The starting design was a helical minibinder of 67 residues, modelled with its first and third helices against profilin, a small actin-binding protein.

Profilin sequence: MSWQAYVDSSLVGSGHLDKAAIISAAGDSAWATTAGFTLKPEEMKHIADILDNASGAVDKAYAEGVYVGGVRYVLTKVEGRSLYARQGRNGLCVAKTKQAILVGHHGETHQAGNATQTVEALADYLIGVGY

Starting binder sequence: SFAAELGQLQKEVVEAIGEGDAERLRRVLEEARDFARRLRREGEEDYVPAYHFLRHLAEKALRKLEQ

Structure prediction before any mutation:
């Protein structure tokens, strides 16, 4: 299984995201990422905690933001297995599967709805095939 | 690159879905199948799972369009 192929083609290659990463569901390991889009260990852990609804994690994220690559994004919604955040016209679409968390970033020229659909569709597919 | 080519095929699938163009979807699926055969011939099997995802998207959309 090549997680990098999902990042490069299915996520970024869609034309709706400019950067993406796939990390473990526990938030402790990066399995694949777009070059230059490096999530710090504490950023991955925080994302995992939000999606696990760990005590206080969602409240902290709304109050202080979500950091990715050292950049602060304003959390806009946590819904089911997904979270969404914005930094101006840039945005994050994050979705958890059984074993992975998909992190998609879109730039100012992208449509947030298309970016969301791209990430969610891959997440649904991965769940359906056992990941 | 293979990644770029596969991503372009996915973009074409998404465009055809938005247009409701089943004939275009079928053509892109044929192109994707030819591309997958090339991946296997050249030993680039790491991309095969991403091809399966692309095929899944297109086939799901075709079923909806042809109901």
């Amino acid at each position: 299984m090549s997680w990098q192929a999902y990042v490069d083609s299915s996520l970024v290659g869609s034309g709706h995201l400019d950067k993406a990463a796939i990390i473990s569901a526990a938030g402790d390991s990066a399995w694949a990422t777009t070059a230059g889009f490096t999530l710090k260990p504490e950023e991955m852990k925080h994302i995992a905690d939000i999606l696990d609804n760990a005590s206080g994690a969602v409240d902290k994220a709304y109050a202080e933001g979500v950091y990715v690559g050292g950049v602060r994004y304003v959390l806009t919604k946590v819904e089911g297995r997904s979270l969404y955040a914005r930094q101006g016209r840039n945005g994050l679409c994050v979705a958890k599967t059984k074993q992975a968390i998909l992190v998609g970033h879109h730039g100012e020229t992208h449509q947030a709805g298309n970016a969301t659909q791209t990430v969610e569709a891959l997440a649904d597919y991965l769940i359906g095939v056992g990941y | 690159s293979f990644a770029a080519e596969l991503g372009q095929l996915q973009k074409e699938v998404v465009e055809a879905i938005g247009e409701g163009d089943a004939e275009r979807l079928r053509r892109v699926l044929e192109e994707a199948r030819d591309f997958a055969r090339r991946l296997r011939r050249e030993g680039e099997e790491d991309y095969v799972p991403a091809y399966h995802f692309l095929r899944h998207l297109a086939e799901k959309a075709l079923r909806k369009l042809e109901q």

Nothing was measured experimentally: all structures and binding effects here are computational predictions.

On binder helix 1, Leu6 rested on profilin's Ser9 and Gln10 on its Ser10. On helix 3, Asp46, Tyr47, Pro49 and Ala50 covered the target's N-terminal residues Met1, Ser2, Ala5 and Tyr6. Further along, Phe53 bridged profilin's N-terminal and C-terminal helices, and His56 leaned on the target's Tyr125. Each round made one change to the parent, meaning the best design up to that point.

Round 1 made the change A3P near the start of helix 1, where Ala3 only grazed profilin's Asp8 and Ser9. The change was computed to be unfavorable, and the parent was kept. Pro3 formed a backbone hydrogen bond with target Ser9, so the contacts do not explain the loss. Proline's rigid ring may have constrained this end of the helix.

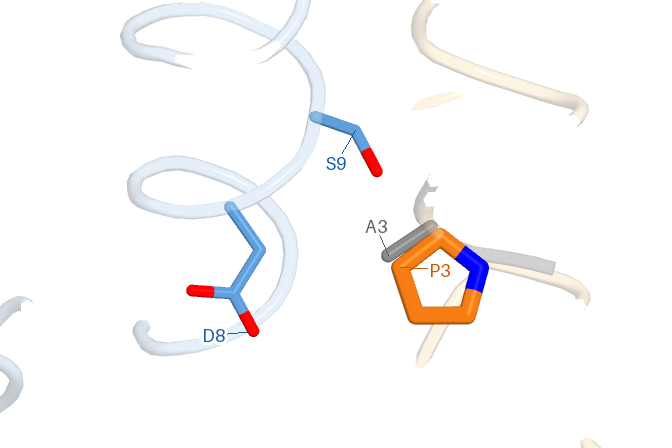
The A3P change beside profilin's Asp8 and Ser9, with the old side chain in gray, the new one in orange and target residues in blue. These views use one predicted model apiece and draw its polar contacts as dashes; the discussion ignores those that don't recur across predictions.

Round 2 replaced the same lightly engaged alanine with a large aromatic residue, A3Y. The predicted effect was negative. Tyr3 lay against target Asp8, and binder Gln10 and Val14 reached profilin's Ser14 and His16, respectively, but Tyr47 lost touch with target Ala5. The added bulk may have shifted the binder, trading contact on helix 3 for contact on helix 1.

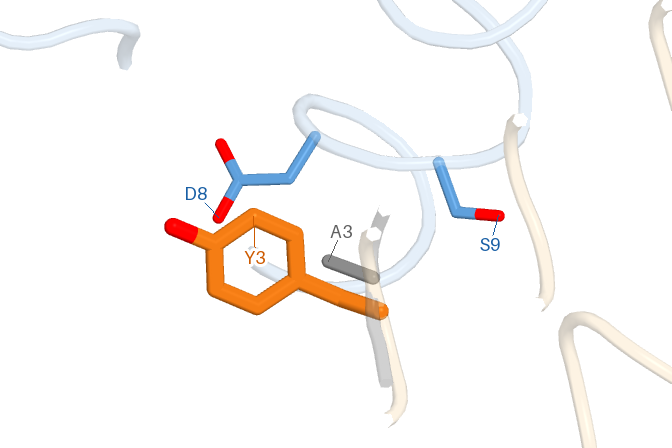
A3Y with target residues Asp8 and Ser9.

Round 3 tested Q10Y. The parent's Gln10 lay against profilin's Ser10 and hydrogen-bonded to its backbone. This variant underperformed in silico. The tyrosine touched target Ser9 and Ser10 and still made a hydrogen bond to the latter, but a stiff ring probably fitted this stretch of small residues less well than a flexible glutamine.

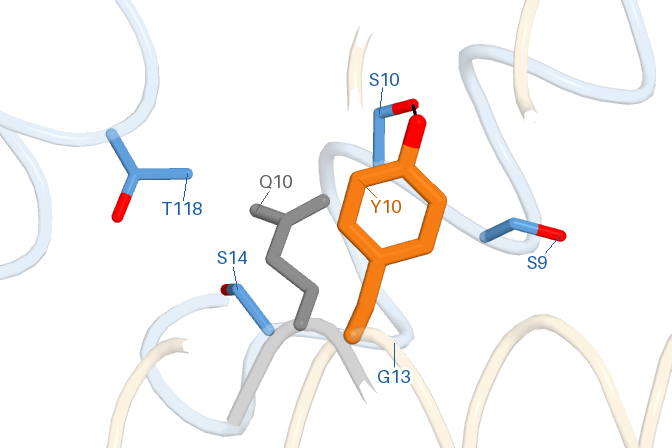
Q10Y among profilin's Ser9, Ser10, Gly13, Ser14 and Thr118.

Round 4 moved to helix 3 with F53W. Phe53 had nestled against the target's Ser10, Ala121, Leu122 and Tyr125, a mostly hydrophobic patch. The result was a large predicted loss. The variant could not be placed reliably on profilin, so its contacts are unknown, though tryptophan's double ring was plausibly too large for the space between the two target helices.

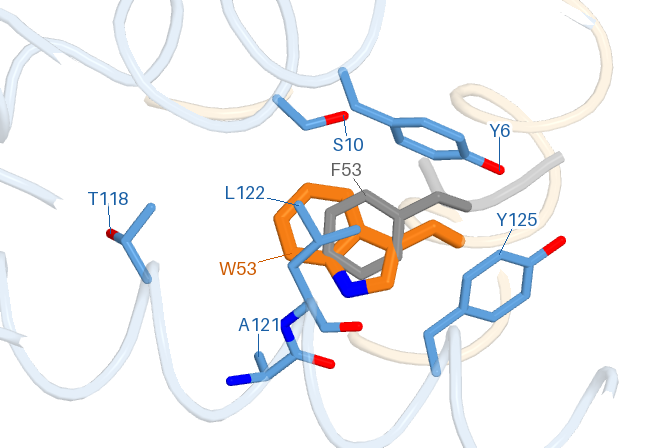
F53W with target residues Tyr6, Ser10, Thr118, Ala121, Leu122 and Tyr125.

Round 5 introduced S1D at the binder's N-terminus, where Ser1 had no lasting contact with profilin. It was predicted to be deleterious. Asp1 found no steady partner either, while binder Gln10 gained contact with target Gly13 and lost its hydrogen bond to the backbone of target Ser10. Any effect was presumably indirect, and the contacts offer no clear cause.

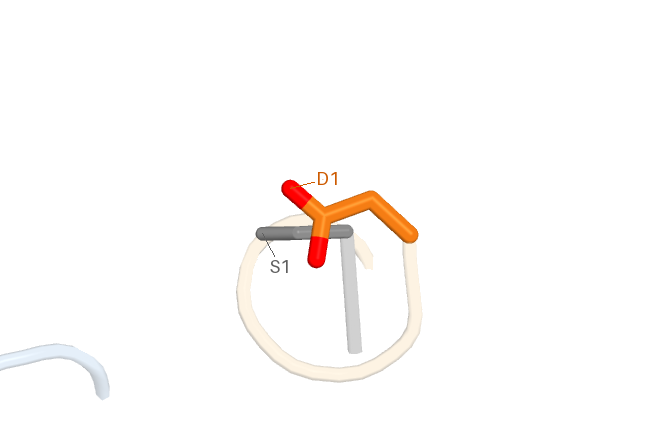
The S1D change, with no target residue near enough to draw.

In round 6, F53E put an acidic side chain in place of the ring that touched profilin's Ser10, Ala121, Leu122 and Tyr125. This was computed to be strongly unfavorable, and no dependable bound arrangement emerged. Burying a carboxylate strips away its water, and this patch had no positive charge to repay that likely cost.

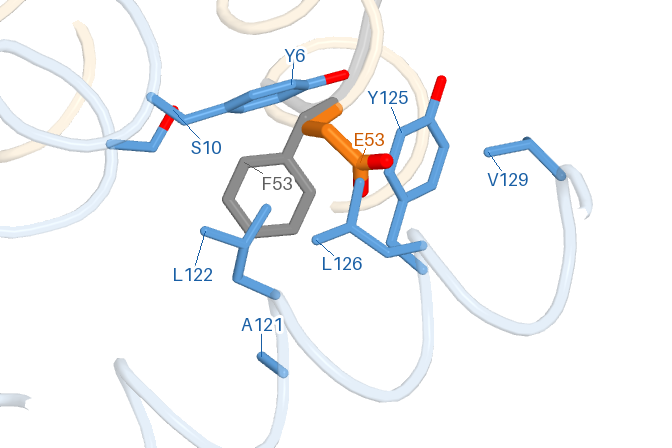
F53E laid onto the parent's pose, near target residues including Tyr6, Ala121, Leu122 and Tyr125.

Round 7 used L6A to trim the binder leucine that rested on profilin's Ser9. The predicted effect was strongly negative, and the model no longer settled on a way for the proteins to meet. Leu6's contact had looked modest, but its bulk may have helped seat helix 1 on the target or brace the binder's own fold.

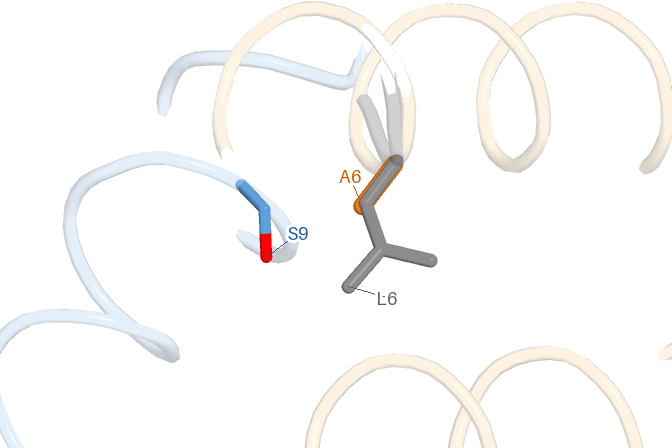
L6A beside profilin's Ser9.

Round 8, Q10S, shortened the glutamine that reached the backbone of target Ser10. A large predicted loss followed, with the binder's placement left uncertain. Serine can form hydrogen bonds too, but it was probably too short to span the gap between the helices.

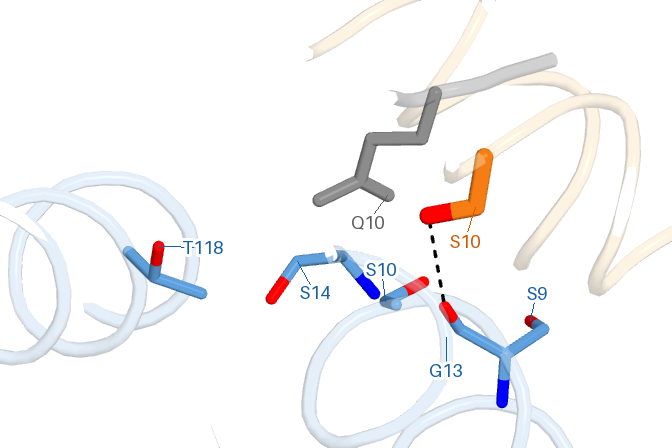
Q10S with the target's Ser9, Ser10, Gly13, Ser14 and Thr118.

Round 9 tried F53M, offering a flexible hydrophobic chain to the patch around profilin's Leu122 and Tyr125, where the phenyl ring had sat. The variant underperformed by a wide margin in silico and gave no trustworthy complex. Hydrophobicity alone seemed insufficient, perhaps because methionine lacks phenylalanine's broad, flat face.

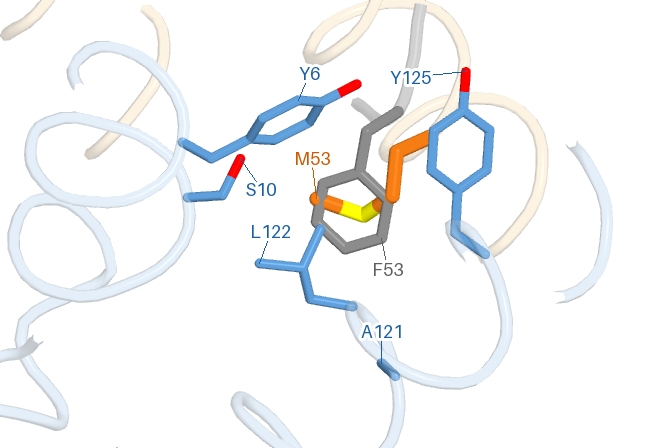
F53M among profilin's Tyr6, Ser10, Ala121, Leu122 and Tyr125.

Round 10 made L6V, a shorter, branched replacement for the leucine on target Ser9. It was computed to be unfavorable, though less so than alanine. Val6 still touched that serine, and binder Ala3 gained a backbone hydrogen bond to it, but Ala50 came away from profilin's Ala5. Valine probably supplied only part of leucine's nonpolar reach, and its branching next to the backbone suits a helix less well.

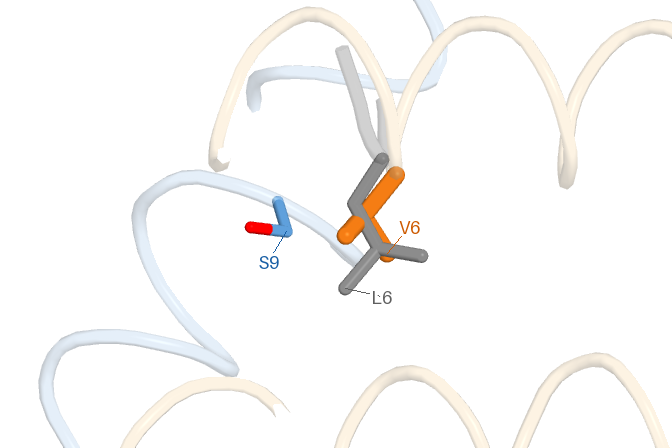
L6V next to target Ser9.

Round 11, D46N, removed the charge from the binder aspartate lying against profilin's Ser2. The change was predicted to be neutral and was not carried forward. Asn46 made a backbone hydrogen bond with the same serine, which suggests that this edge of the interface accepted a small polar residue with or without a charge.

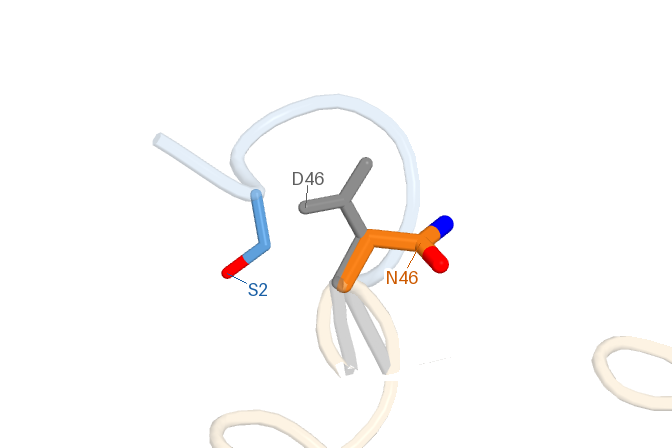
D46N beside profilin's Ser2.

Round 12 tested F53Q, swapping the ring that bridged target Ser10 and the C-terminal helix for an uncharged amide. It was predicted to be strongly deleterious, and no reliable contacts could be read from the model. Since glutamine fared much like glutamate, the missing ring was a likelier shared cause than charge.

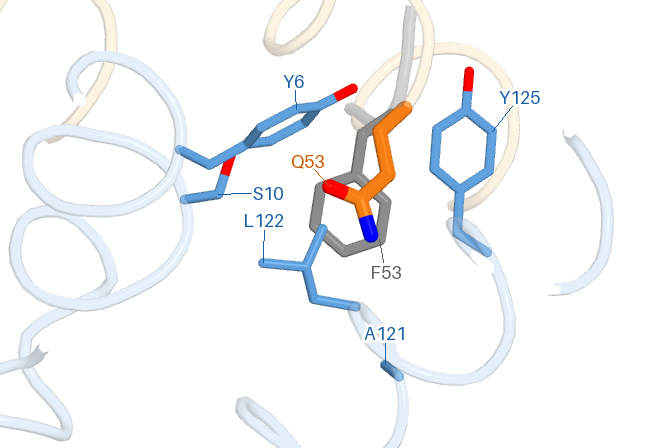
F53Q superimposed on the parent's pose, with target Tyr6, Ser10, Ala121, Leu122 and Tyr125.

Round 13 made L57Y, one helical turn beyond Phe53, where Leu57 only brushed profilin's Ala121. The result was a large predicted gain, and this variant became the parent. Tyr57 lay against target Gln117 and Ala121 and hydrogen-bonded to Gln117. On helix 1, Ala3 gained a backbone hydrogen bond to target Ser9, while Gln10 picked up target Ser9 and Gly13 and gave up its bond to the Ser10 backbone. Tyrosine probably suited the site because its ring could cover a small alanine while its polar tip reached a glutamine, extending the interface along profilin's C-terminal helix.

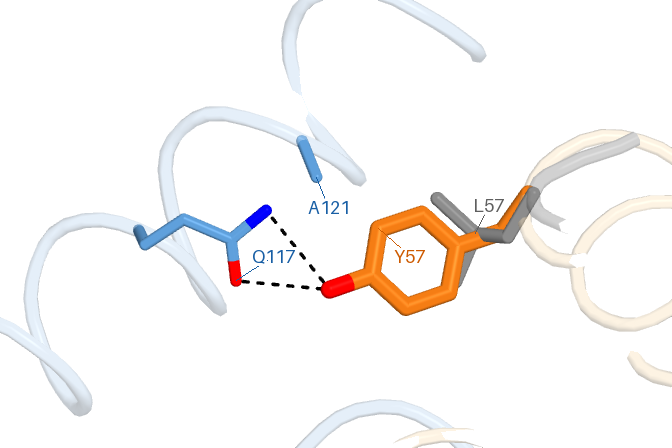
L57Y with profilin's Gln117 and Ala121.

Round 14 repeated L6A in the parent carrying Tyr57, again cutting back the leucine on target Ser9. The predicted effect was strongly negative. Ala6 scarcely reached the serine, and binder Ala3 lost its hydrogen bond there. On helix 3, Ala50 and Tyr57 no longer sat snugly against profilin's Tyr6 and Gln117, respectively. Such scattered losses suggest that Leu6 helped position the whole binder.

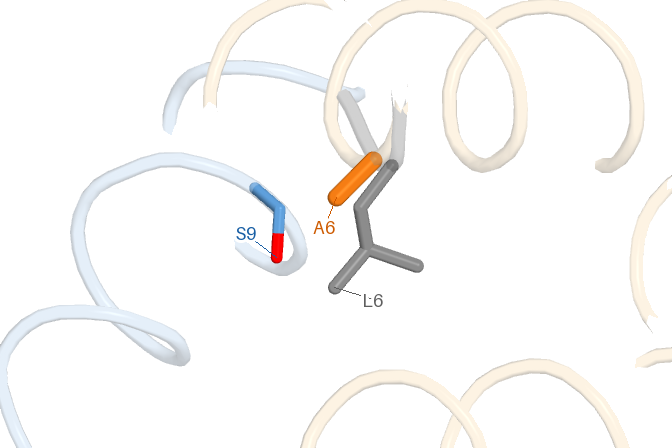
L6A and the target's Ser9.

Round 15 tried F53I, placing a branched aliphatic residue where phenylalanine met profilin's Ser10, Ala121, Leu122 and Tyr125. This was computed to be highly unfavorable, and the binder's position could not be established. Isoleucine is hydrophobic but shorter and thicker than a phenyl side chain, so the outcome again pointed to a need for a particular shape.

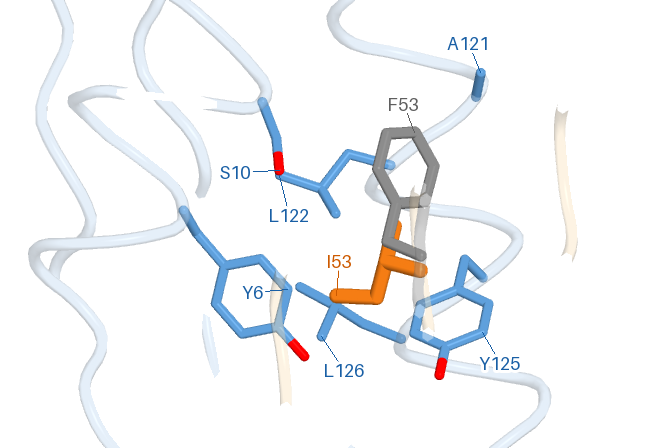
F53I laid onto the parent's pose, with target Tyr6, Ser10, Ala121, Leu122, Tyr125 and Leu126.

Round 16 introduced Q10D. In this parent, Gln10 stretched across profilin's Ser9, Ser10, Gly13 and Ser14. The variant underperformed markedly in silico. Asp10 hydrogen-bonded to target Ser9 but lacked that broad contact, while binder Ala3 lost its bond to the same serine and Tyr57 its close fit against target Gln117. Like serine, aspartate was probably too short, and its charge may have added a penalty.

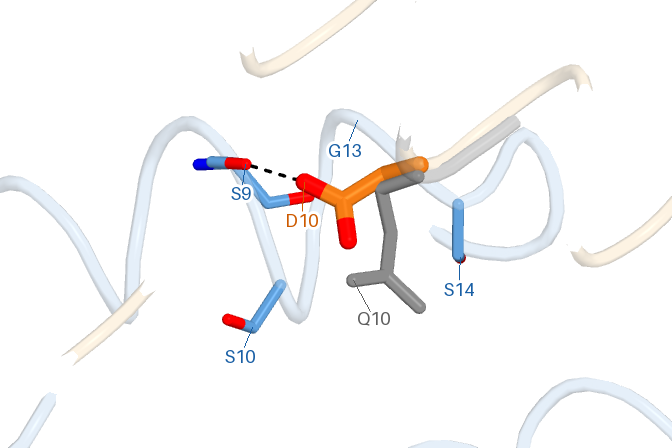
Q10D among profilin's Ser9, Ser10, Gly13 and Ser14.

Round 17, L6T, exchanged the leucine on target Ser9 for a small, branched, polar residue. It was predicted to be strongly deleterious. Thr6 kept the contact, but binder Ala3 lost its hydrogen bond to that serine and Ala50 parted from profilin's Tyr6. As with alanine and valine, a smaller side chain seemed unable to hold the helices as leucine did.

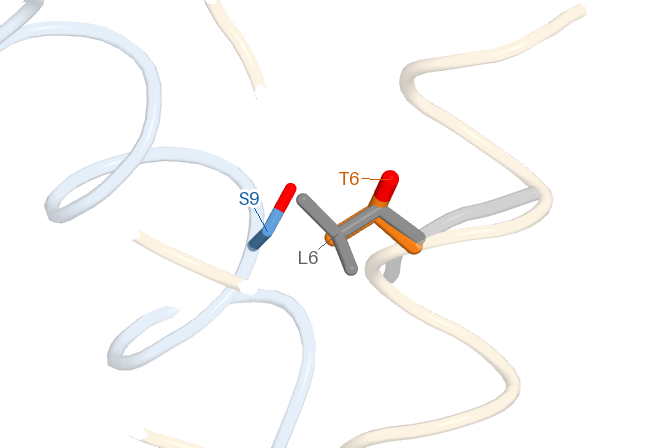
L6T beside target Ser9.

Round 18 made E15D on helix 1, where Glu15 had no persistent contact with profilin. The change was computed to be favorable and was kept. Asp15 had no steady target partner either, and no contacts were gained or lost elsewhere, so the interface does not explain the improvement.

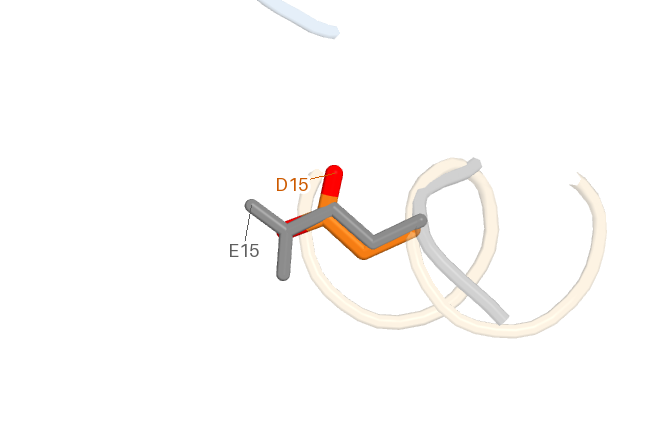
The E15D change, with no profilin residue close enough to show.

The best design overall carried L57Y and E15D. It far outperformed the starting design in silico, and its interface was predicted with confidence.

Final binder sequence: SFAAELGQLQKEVVDAIGEGDAERLRRVLEEARDFARRLRREGEEDYVPAYHFLRHYAEKALRKLEQ

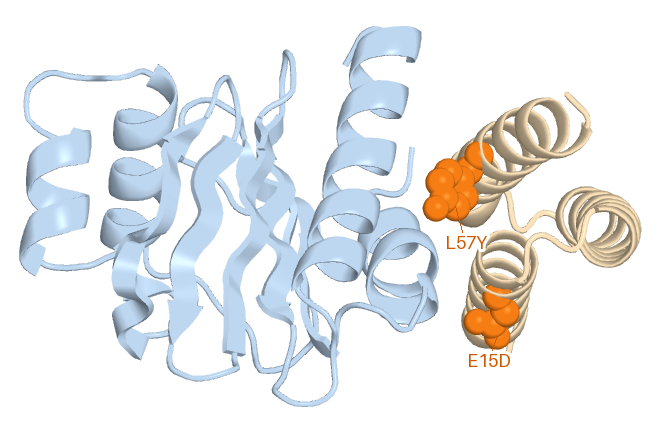
The whole final complex, with profilin in pale blue, the binder in pale orange and the changed side chains, Asp15 and Tyr57, as orange spheres.

Taken together, the predictions favor a binder that spans profilin's two terminal helices. On binder helix 3, they favor phenylalanine at position 53, against target Ser10, Ala121, Leu122 and Tyr125, and tyrosine at 57, covering Ala121 and hydrogen-bonding to Gln117. Binder Pro49, Ala50 and His56 completed that face but were not varied, and position 46 accepted either aspartate or asparagine. On helix 1, the predictions favor a full-sized leucine at 6 over target Ser9, a long, flexible, neutral glutamine at 10, and a small alanine at 3. Away from the interface, they prefer aspartate at 15 and serine at 1, for unclear reasons.

They argue against larger, aliphatic or polar replacements for binder Phe53, smaller residues at 6, short or aromatic ones at 10, and proline or tyrosine at 3. A new hydrogen bond was not enough by itself, since several variants gained one and still showed a predicted loss. This surface appeared to want side chains of matching length and shape first, with hydrogen bonds added where that fit was preserved.